User: The target is a helix-hairpin-helix DNA-binding motif class 1 domain-containing protein from Armatimonadota, possibly just one domain of it.

Target sequence: MTFTNREMAAVLFNIATVLRQSGNTNPFRTAAYERGARALMGLRHEVCDVLGSQEKVSFRRRQHIGKKLHAKIQEMARSGALGQYEAMLQDLPRHQRQLMLVPGIGPKTADLLYAATGIEQTADLVRAAREGRLRRVRGFGPKRTAQIAALPLPEDAAASRQLSLF

Starting binder: SKKNRKLTDEEFEDMMDLFVKMLDESDADENSELVQSLIEIRKKAKNGSPQEVYDAMLEGVELLKENGKEFSEEDLEHIKEKKEFLKELM

Computed backbone of the complex, before any changes:
């Protein structure tokens, strides 16, 4: 539906990371994404809440957020997605492409999950978390595992609708 | 006495932050001569003396102006503040 400030910041940090790994030599480009991510983490209010009231999002002047980055933040806050980010992921190995759609999972964590478990898709990651199969994966303690397990699956909606008929 | 100490990484990035904003607002292509020139200016100033960072900032500002970029009153005030900060280190 929409992204929180923390989820948007995670996406922006991932963009900077992918750019560096793909050989980007423009430090201004990666700095823009990291600066935007830090600005989001510093806000006292969720951007998605402000856009729900139809007021414009504003950052403090000293944060130096350009208009293109501001527009990307608004897209994420309105739609819970960023077309640029999804397009960028298409050039990555399948496990990175799929798993990095989960906010907070970067390329290194996606590689770790794939190597340890063979998981390549977000749905399988959620199922593994619910089934306790992430317990031995480094970096996946009880708290992070619970957060992943809470992510929606298509069968949740179908199962919930079937149960409600009773 | 005043010393010619090097900037911290954070201080250096703060000196460069206006360029980050100006390029994000620009329609300049990633491989344009403007973008590449600013990358070289930053590269030469990285880990430099306060004077070298000062010179790089002025060179970058002039390059942006030559390429038709306009600076708001807020932008000019931030440039002035950066100049004053760097002068105190010289």

Expert: All structures and binding effects here are computed predictions, not measurements.

User: The first variant changes the binder's glutamate 13 to threonine, aspartate 17 to glutamate and aspartate 27 to glutamate. Glu13 grazes target Arg35, Asp17 rests against target Arg35 and His64, and Asp27 forms a salt bridge with target Lys68. Would it improve on the starting design?

Expert: No, it is a large predicted setback. No reliable complex emerges, so the cause is unclear.

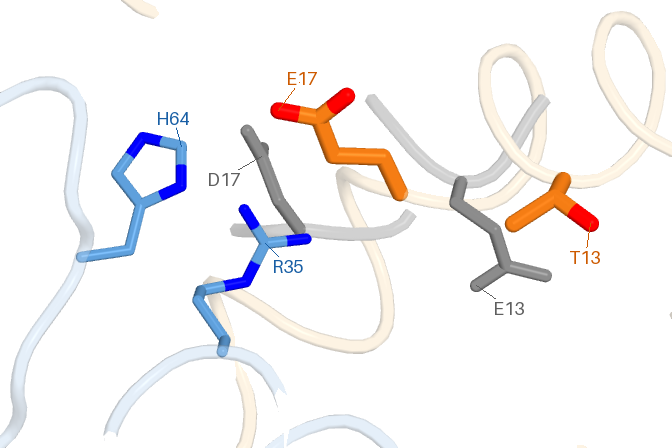
Aspartate 17 to glutamate and glutamate 13 to threonine near target Arg35 and His64, with old side chains gray, new ones orange and target residues blue. In every panel, a dashed line is a polar contact in that particular model; a bond that most other predictions lack is treated as absent in the text.

User: Binder Glu30 lies against target Asn26 and hydrogen-bonds to it. Does glutamate 30 to aspartate bind more tightly?

Expert: Yes, binding is predicted to be tighter, and this becomes the running best. Asp30 keeps those contacts and adds a salt bridge to target Arg29, while binder Glu25 gains one to target Arg60. The shorter side chain probably positions its charge better.

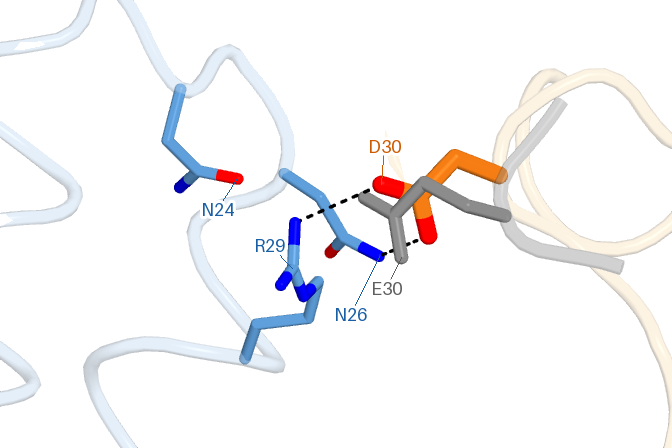
Glutamate 30 to aspartate, with target Asn24, Asn26 and Arg29.

User: Binder His78 packs against and hydrogen-bonds to target His64. Any binding penalty from histidine 78 to phenylalanine?

Expert: None is predicted, and no bonus either, so His78 stays. Phenylalanine keeps the packing but cannot make the hydrogen bond. Other polar links disappear too, perhaps offset by new packing of binder Met16 on target Phe28 and binder Val20 on target Arg35.

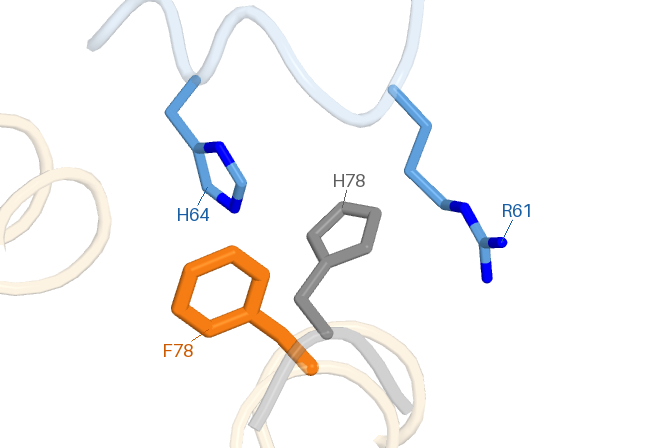
Histidine 78 to phenylalanine, with target Arg61 and His64.

User: Binder Asp24 sits against target Gly66, Lys68 and Leu69, hydrogen-bonding to the backbone of the last two. Binder Leu38 touches target Phe28, and binder Arg42 touches target Pro27 and Phe28. Would aspartate 24 to arginine, leucine 38 to tyrosine and arginine 42 to glutamine outcompete the running best?

Expert: No, the variant is predicted to lose badly, with no dependable binding mode. Arginine cannot accept backbone hydrogen bonds as aspartate does, though any of the substitutions could contribute.

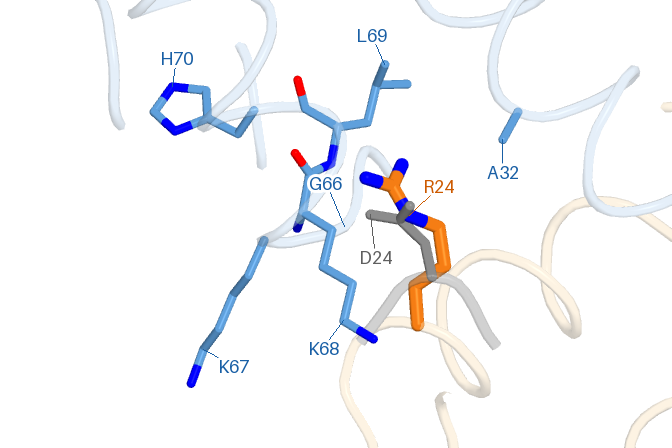
Aspartate 24 to arginine, laid onto the earlier design's pose, with target Ala32 and Gly66 through His70.

User: Take glutamate 13 to methionine, glutamate 70 to lysine and histidine 78 to tyrosine. Binder Glu13 brushes target Ala31 and Arg35, Glu70 makes no lasting contact, and His78 bonds to target His64. Would binding remain the same?

Expert: No, it is expected to decrease. Met13 and Lys70 make no stable contact, and Tyr78 meets target His64 without the hydrogen bond. Binder Asp17 also loses its bond to that histidine. Weaker polar pairing may matter, but no substitution is isolated.

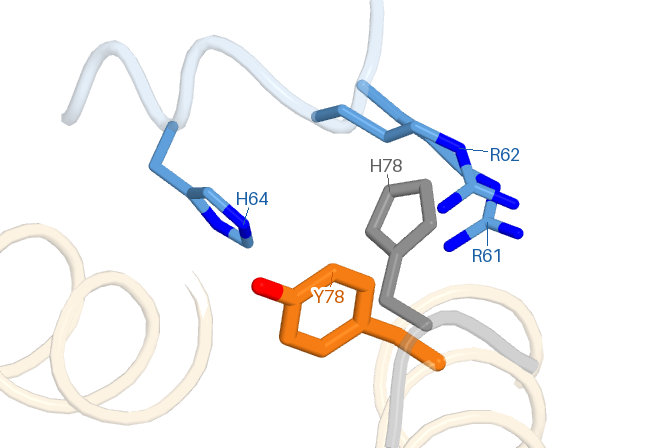
Histidine 78 to tyrosine, with target Arg61, Arg62 and His64.

User: Binder Val35 only skims target Asn26. Would valine 35 to tyrosine strengthen the grip?

Expert: No, the predicted grip weakens sharply, leaving no trustworthy complex. The large ring may crowd the interface or disturb the binder's own packing.

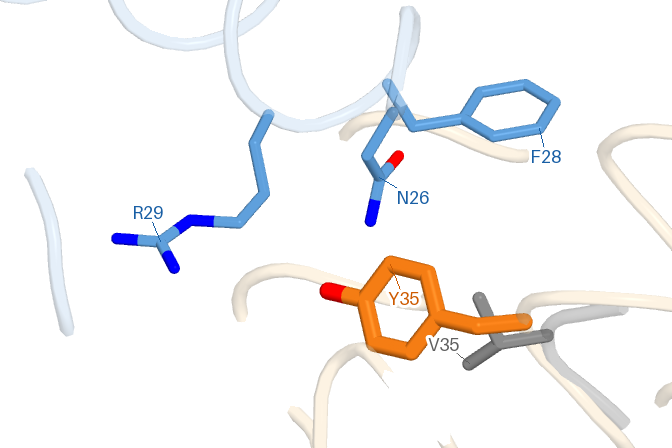
Valine 35 to tyrosine, with target Asn26, Phe28 and Arg29.

User: Next come aspartate 24 to glutamine, arginine 42 to isoleucine and glutamate 74 to glutamine. Binder Asp24 holds the target backbone at Lys68 and Leu69, Arg42 covers target Pro27 and Phe28, and Glu74 pairs with target Arg61. Would this improve on the running best?

Expert: No, it is a major computed setback, without a credible bound structure. Removing two acids that face a basic surface is a plausible cause, though the loss of binder Arg42 may also count.

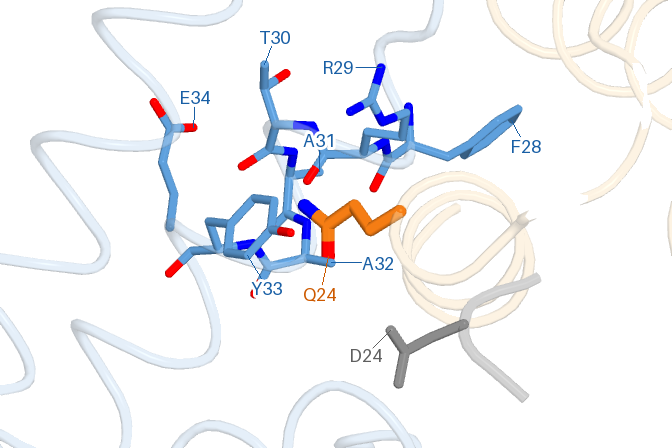
Aspartate 24 to glutamine, laid onto the earlier design's pose, with target Phe28 through Glu34.

User: Binder Ala28, in a loop, has no persistent target contact. Does alanine 28 to valine bind more tightly?

Expert: No, predicted binding is essentially unchanged, and Ala28 stays. Valine doesn't engage the target either, which probably explains it.

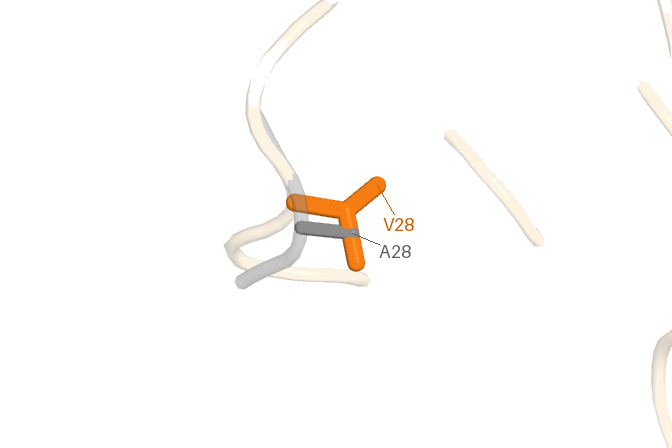
Alanine 28 to valine, with no target residue close enough to draw.

User: Binder Met16 grazes target Phe28, and Val20 nestles against target Phe28, Ala31 and Ala32. Binder Glu25 pairs with target Arg60 and touches Gly66 and Lys67. Any penalty from methionine 16 to tyrosine, valine 20 to alanine and glutamate 25 to aspartate?

Expert: None; it is a predicted bonus, and all three enter the running best. Tyr16 still grazes target Phe28, and Ala20 touches only that ring. Binder Asp25 and Asp24 both gain hydrogen bonds to the backbone of target Lys67, and binder Ala28 bonds through its backbone to target Arg29. Binder Ser26 and Asp27 lose polar links to target Lys68. Smaller side chains may let the helix settle closer, but the credit cannot be divided.

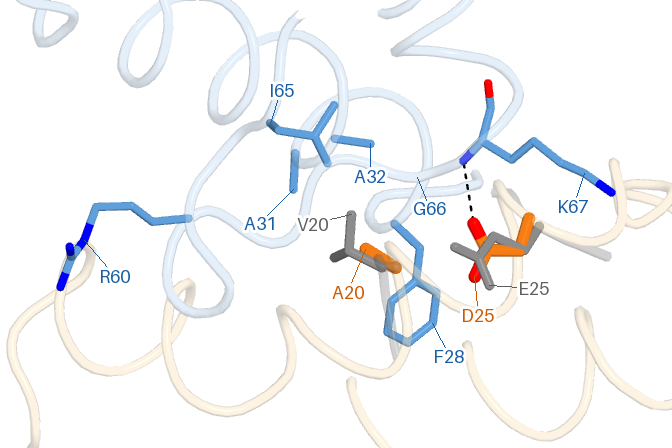
Glutamate 25 to aspartate and valine 20 to alanine, with target Phe28, Ala31, Ala32, Arg60 and Ile65 through Lys67.

User: Binder Asp17 pairs with target Arg35 and touches His64, Ala28 bonds to target Arg29, and Ile39 lies over target Asn26, Pro27 and Phe28. Would aspartate 17 to asparagine, alanine 28 to tryptophan and isoleucine 39 to tyrosine outcompete the running best?

Expert: No, it is expected to lose by a wide margin. Asn17 touches target Arg35 without the salt bridge, Trp28 only brushes target Arg29, and Tyr39 reaches just target Pro27. Lost charge and poorer fit probably combine.

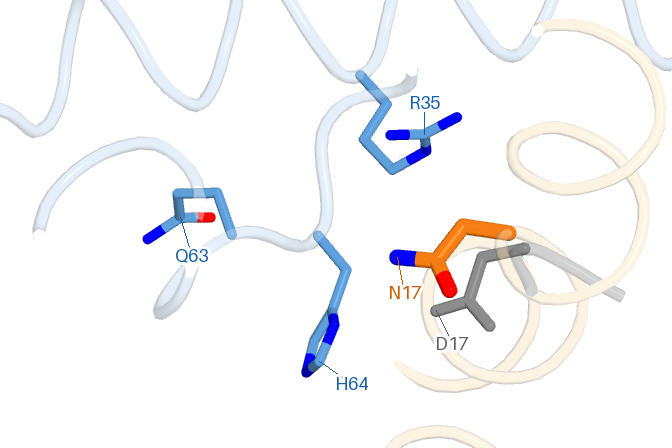
Aspartate 17 to asparagine, with target Arg35, Gln63 and His64.

User: Consider glutamate 13 to asparagine, aspartate 24 to glutamate and aspartate 25 to asparagine. Binder Glu13 skims target Ala31, Asp24 bonds to the target backbone from Lys67 to Leu69, and Asp25 to that of Lys67. Would binding stay the same?

Expert: No, computed binding drops steeply. Asn13 makes no lasting contact and Asn25 keeps its bond, while Glu24 retains only the backbone bond to target Leu69. The longer acid probably fits less well, though it isn't tested alone.

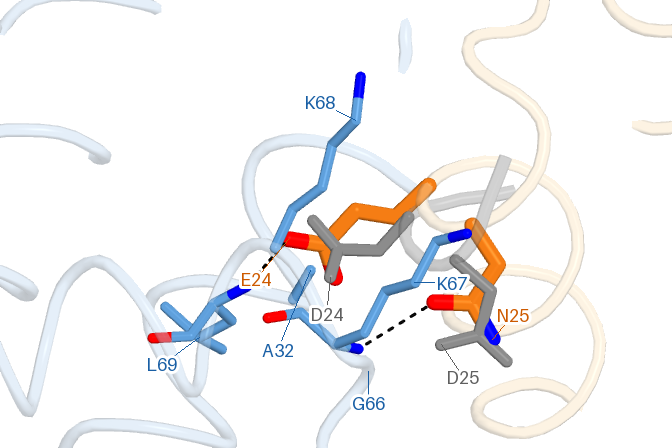
Aspartate 24 to glutamate and aspartate 25 to asparagine, with target Ala32 and Gly66 through Leu69.

User: Binder Ala20 touches target Phe28, Asp30 links target Asn26 and Arg29, and Ile39 covers target Asn26 through Phe28. Would alanine 20 to methionine, aspartate 30 to tryptophan and isoleucine 39 to leucine strengthen the grip?

Expert: No, the modelled grip is far weaker, and no convincing complex forms. Added bulk and the missing acid are both possible causes.

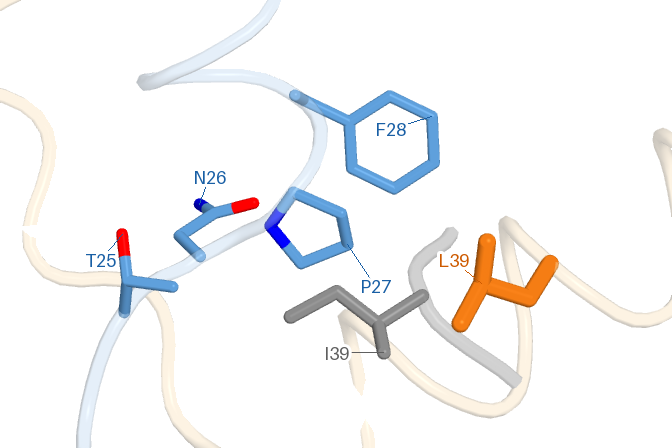
Isoleucine 39 to leucine, with target Thr25 through Phe28.

User: Binder His78 still packs against and bonds to target His64. Would histidine 78 to phenylalanine improve the current running best?

Expert: No, here it is a large predicted setback. Phe78 again keeps only the packing. Binder Asp17 leaves target His64, and binder Asp24 loses target Gly66 and its bond to Lys67. Since this substitution was neutral earlier, its cost seems to depend on the surrounding residues.

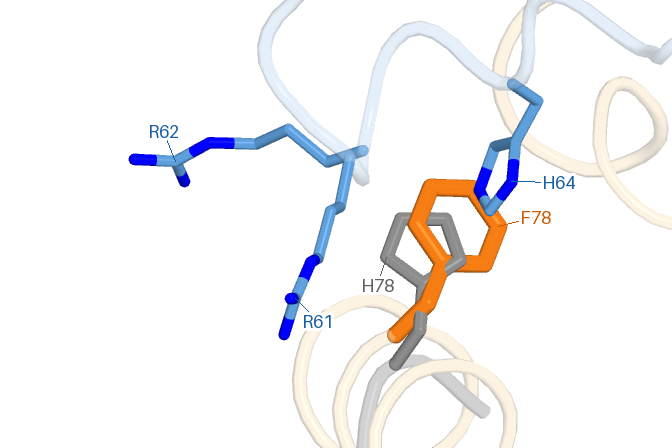
Histidine 78 to phenylalanine, with target Arg61, Arg62 and His64.

User: Binder Asp30 hydrogen-bonds to target Asn26 and pairs with Arg29. Does aspartate 30 to glutamate bind more tightly?

Expert: No, predicted binding is much weaker. Glu30 merely brushes target Asn24 through Asn26, and binder Asp24 loses target Leu69. The charge is identical, so length likely matters, consistent with the earlier gain from shortening.

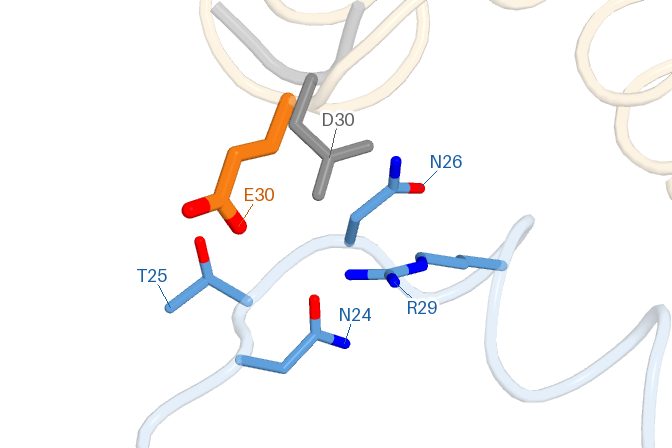
Aspartate 30 to glutamate, with target Asn24, Thr25, Asn26 and Arg29.

User: Any penalty from glutamate 13 to alanine, aspartate 24 to glutamate and aspartate 30 to glutamate? Binder Glu13 grazes target Ala31, Asp24 holds the target backbone from Lys67 to Leu69, and Asp30 links target Asn26 and Arg29.

Expert: Yes, a heavy predicted penalty, with no reliable docking. Glu30 alone is already costly, so the other substitutions' shares are unknown.

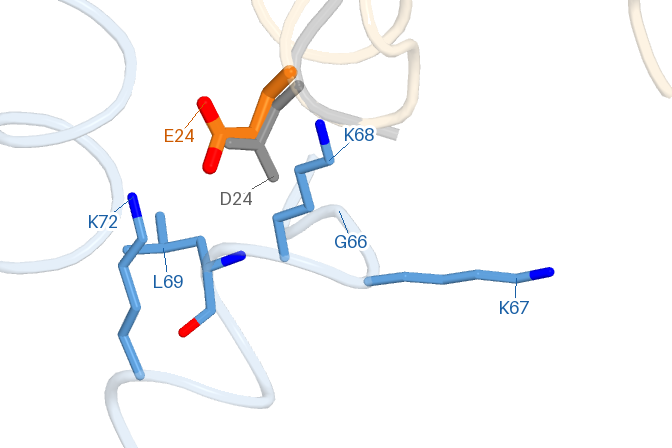
Aspartate 24 to glutamate, with target Gly66 through Leu69 and Lys72.

User: Binder Asp24 rests on target Gly66, Lys68 and Leu69 while making those backbone bonds. Would aspartate 24 to tyrosine outcompete the running best?

Expert: No, it is predicted to lose heavily. Tyr24 touches target Ala32, Tyr33, Lys68, Leu69 and Lys72 and hydrogen-bonds to Lys72, but the backbone bonds vanish. Broader packing apparently cannot replace them.

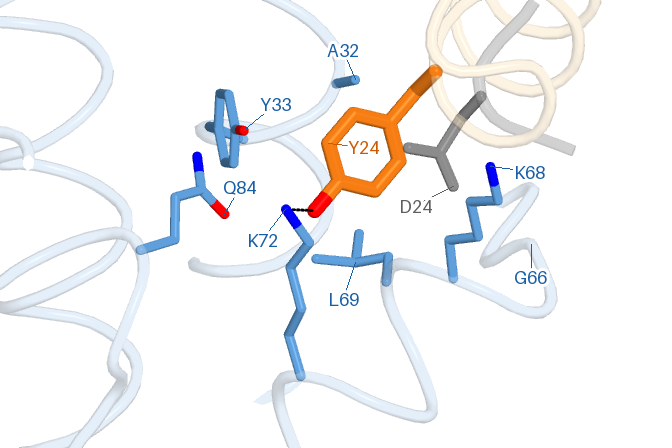
Aspartate 24 to tyrosine, with target Ala32, Tyr33, Gly66, Lys68, Leu69, Lys72 and Gln84.

User: Which design is best overall?

Expert: The one combining glutamate 30 to aspartate, methionine 16 to tyrosine, valine 20 to alanine and glutamate 25 to aspartate. It is predicted to bind far better than the start, with a confidently modelled interface.

Final binder: SKKNRKLTDEEFEDMYDLFAKMLDDSDADDNSELVQSLIEIRKKAKNGSPQEVYDAMLEGVELLKENGKEFSEEDLEHIKEKKEFLKELM

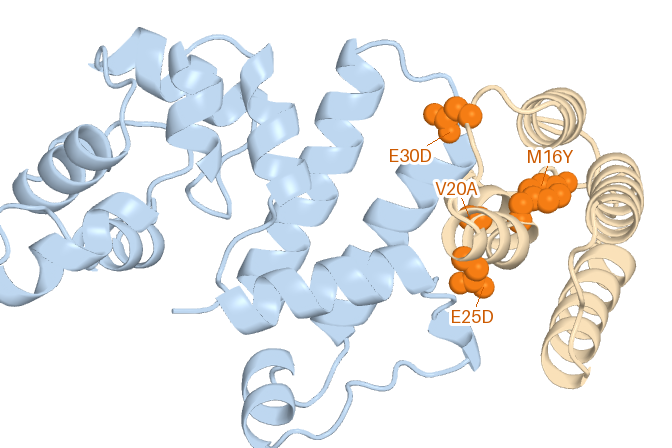
The final complex, with the target pale blue, the binder pale orange and side chains that differ from the start as orange spheres.

User: What does this target want from a binder?

Expert: The predictions favor short acids precisely placed. Binder Asp24, alongside Asp25, grips the target backbone around Lys67 to Leu69, and Asp30 joins target Asn26 and Arg29. Binder Asp14 and Asp17 pair with target Arg35, Glu81 pairs with target Arg62, and His78 offers target His64 both a ring and a hydrogen bond.

Target Phe28 is surrounded by binder Phe19, Ala20, Leu23, Leu38, Ile39 and Arg42. This suggests snug, mostly hydrophobic packing, though none of these positions is tested alone.

The predictions argue against replacing binder Asp24, lengthening Asp30, putting a large ring at position 35 or giving up the polar ring of His78.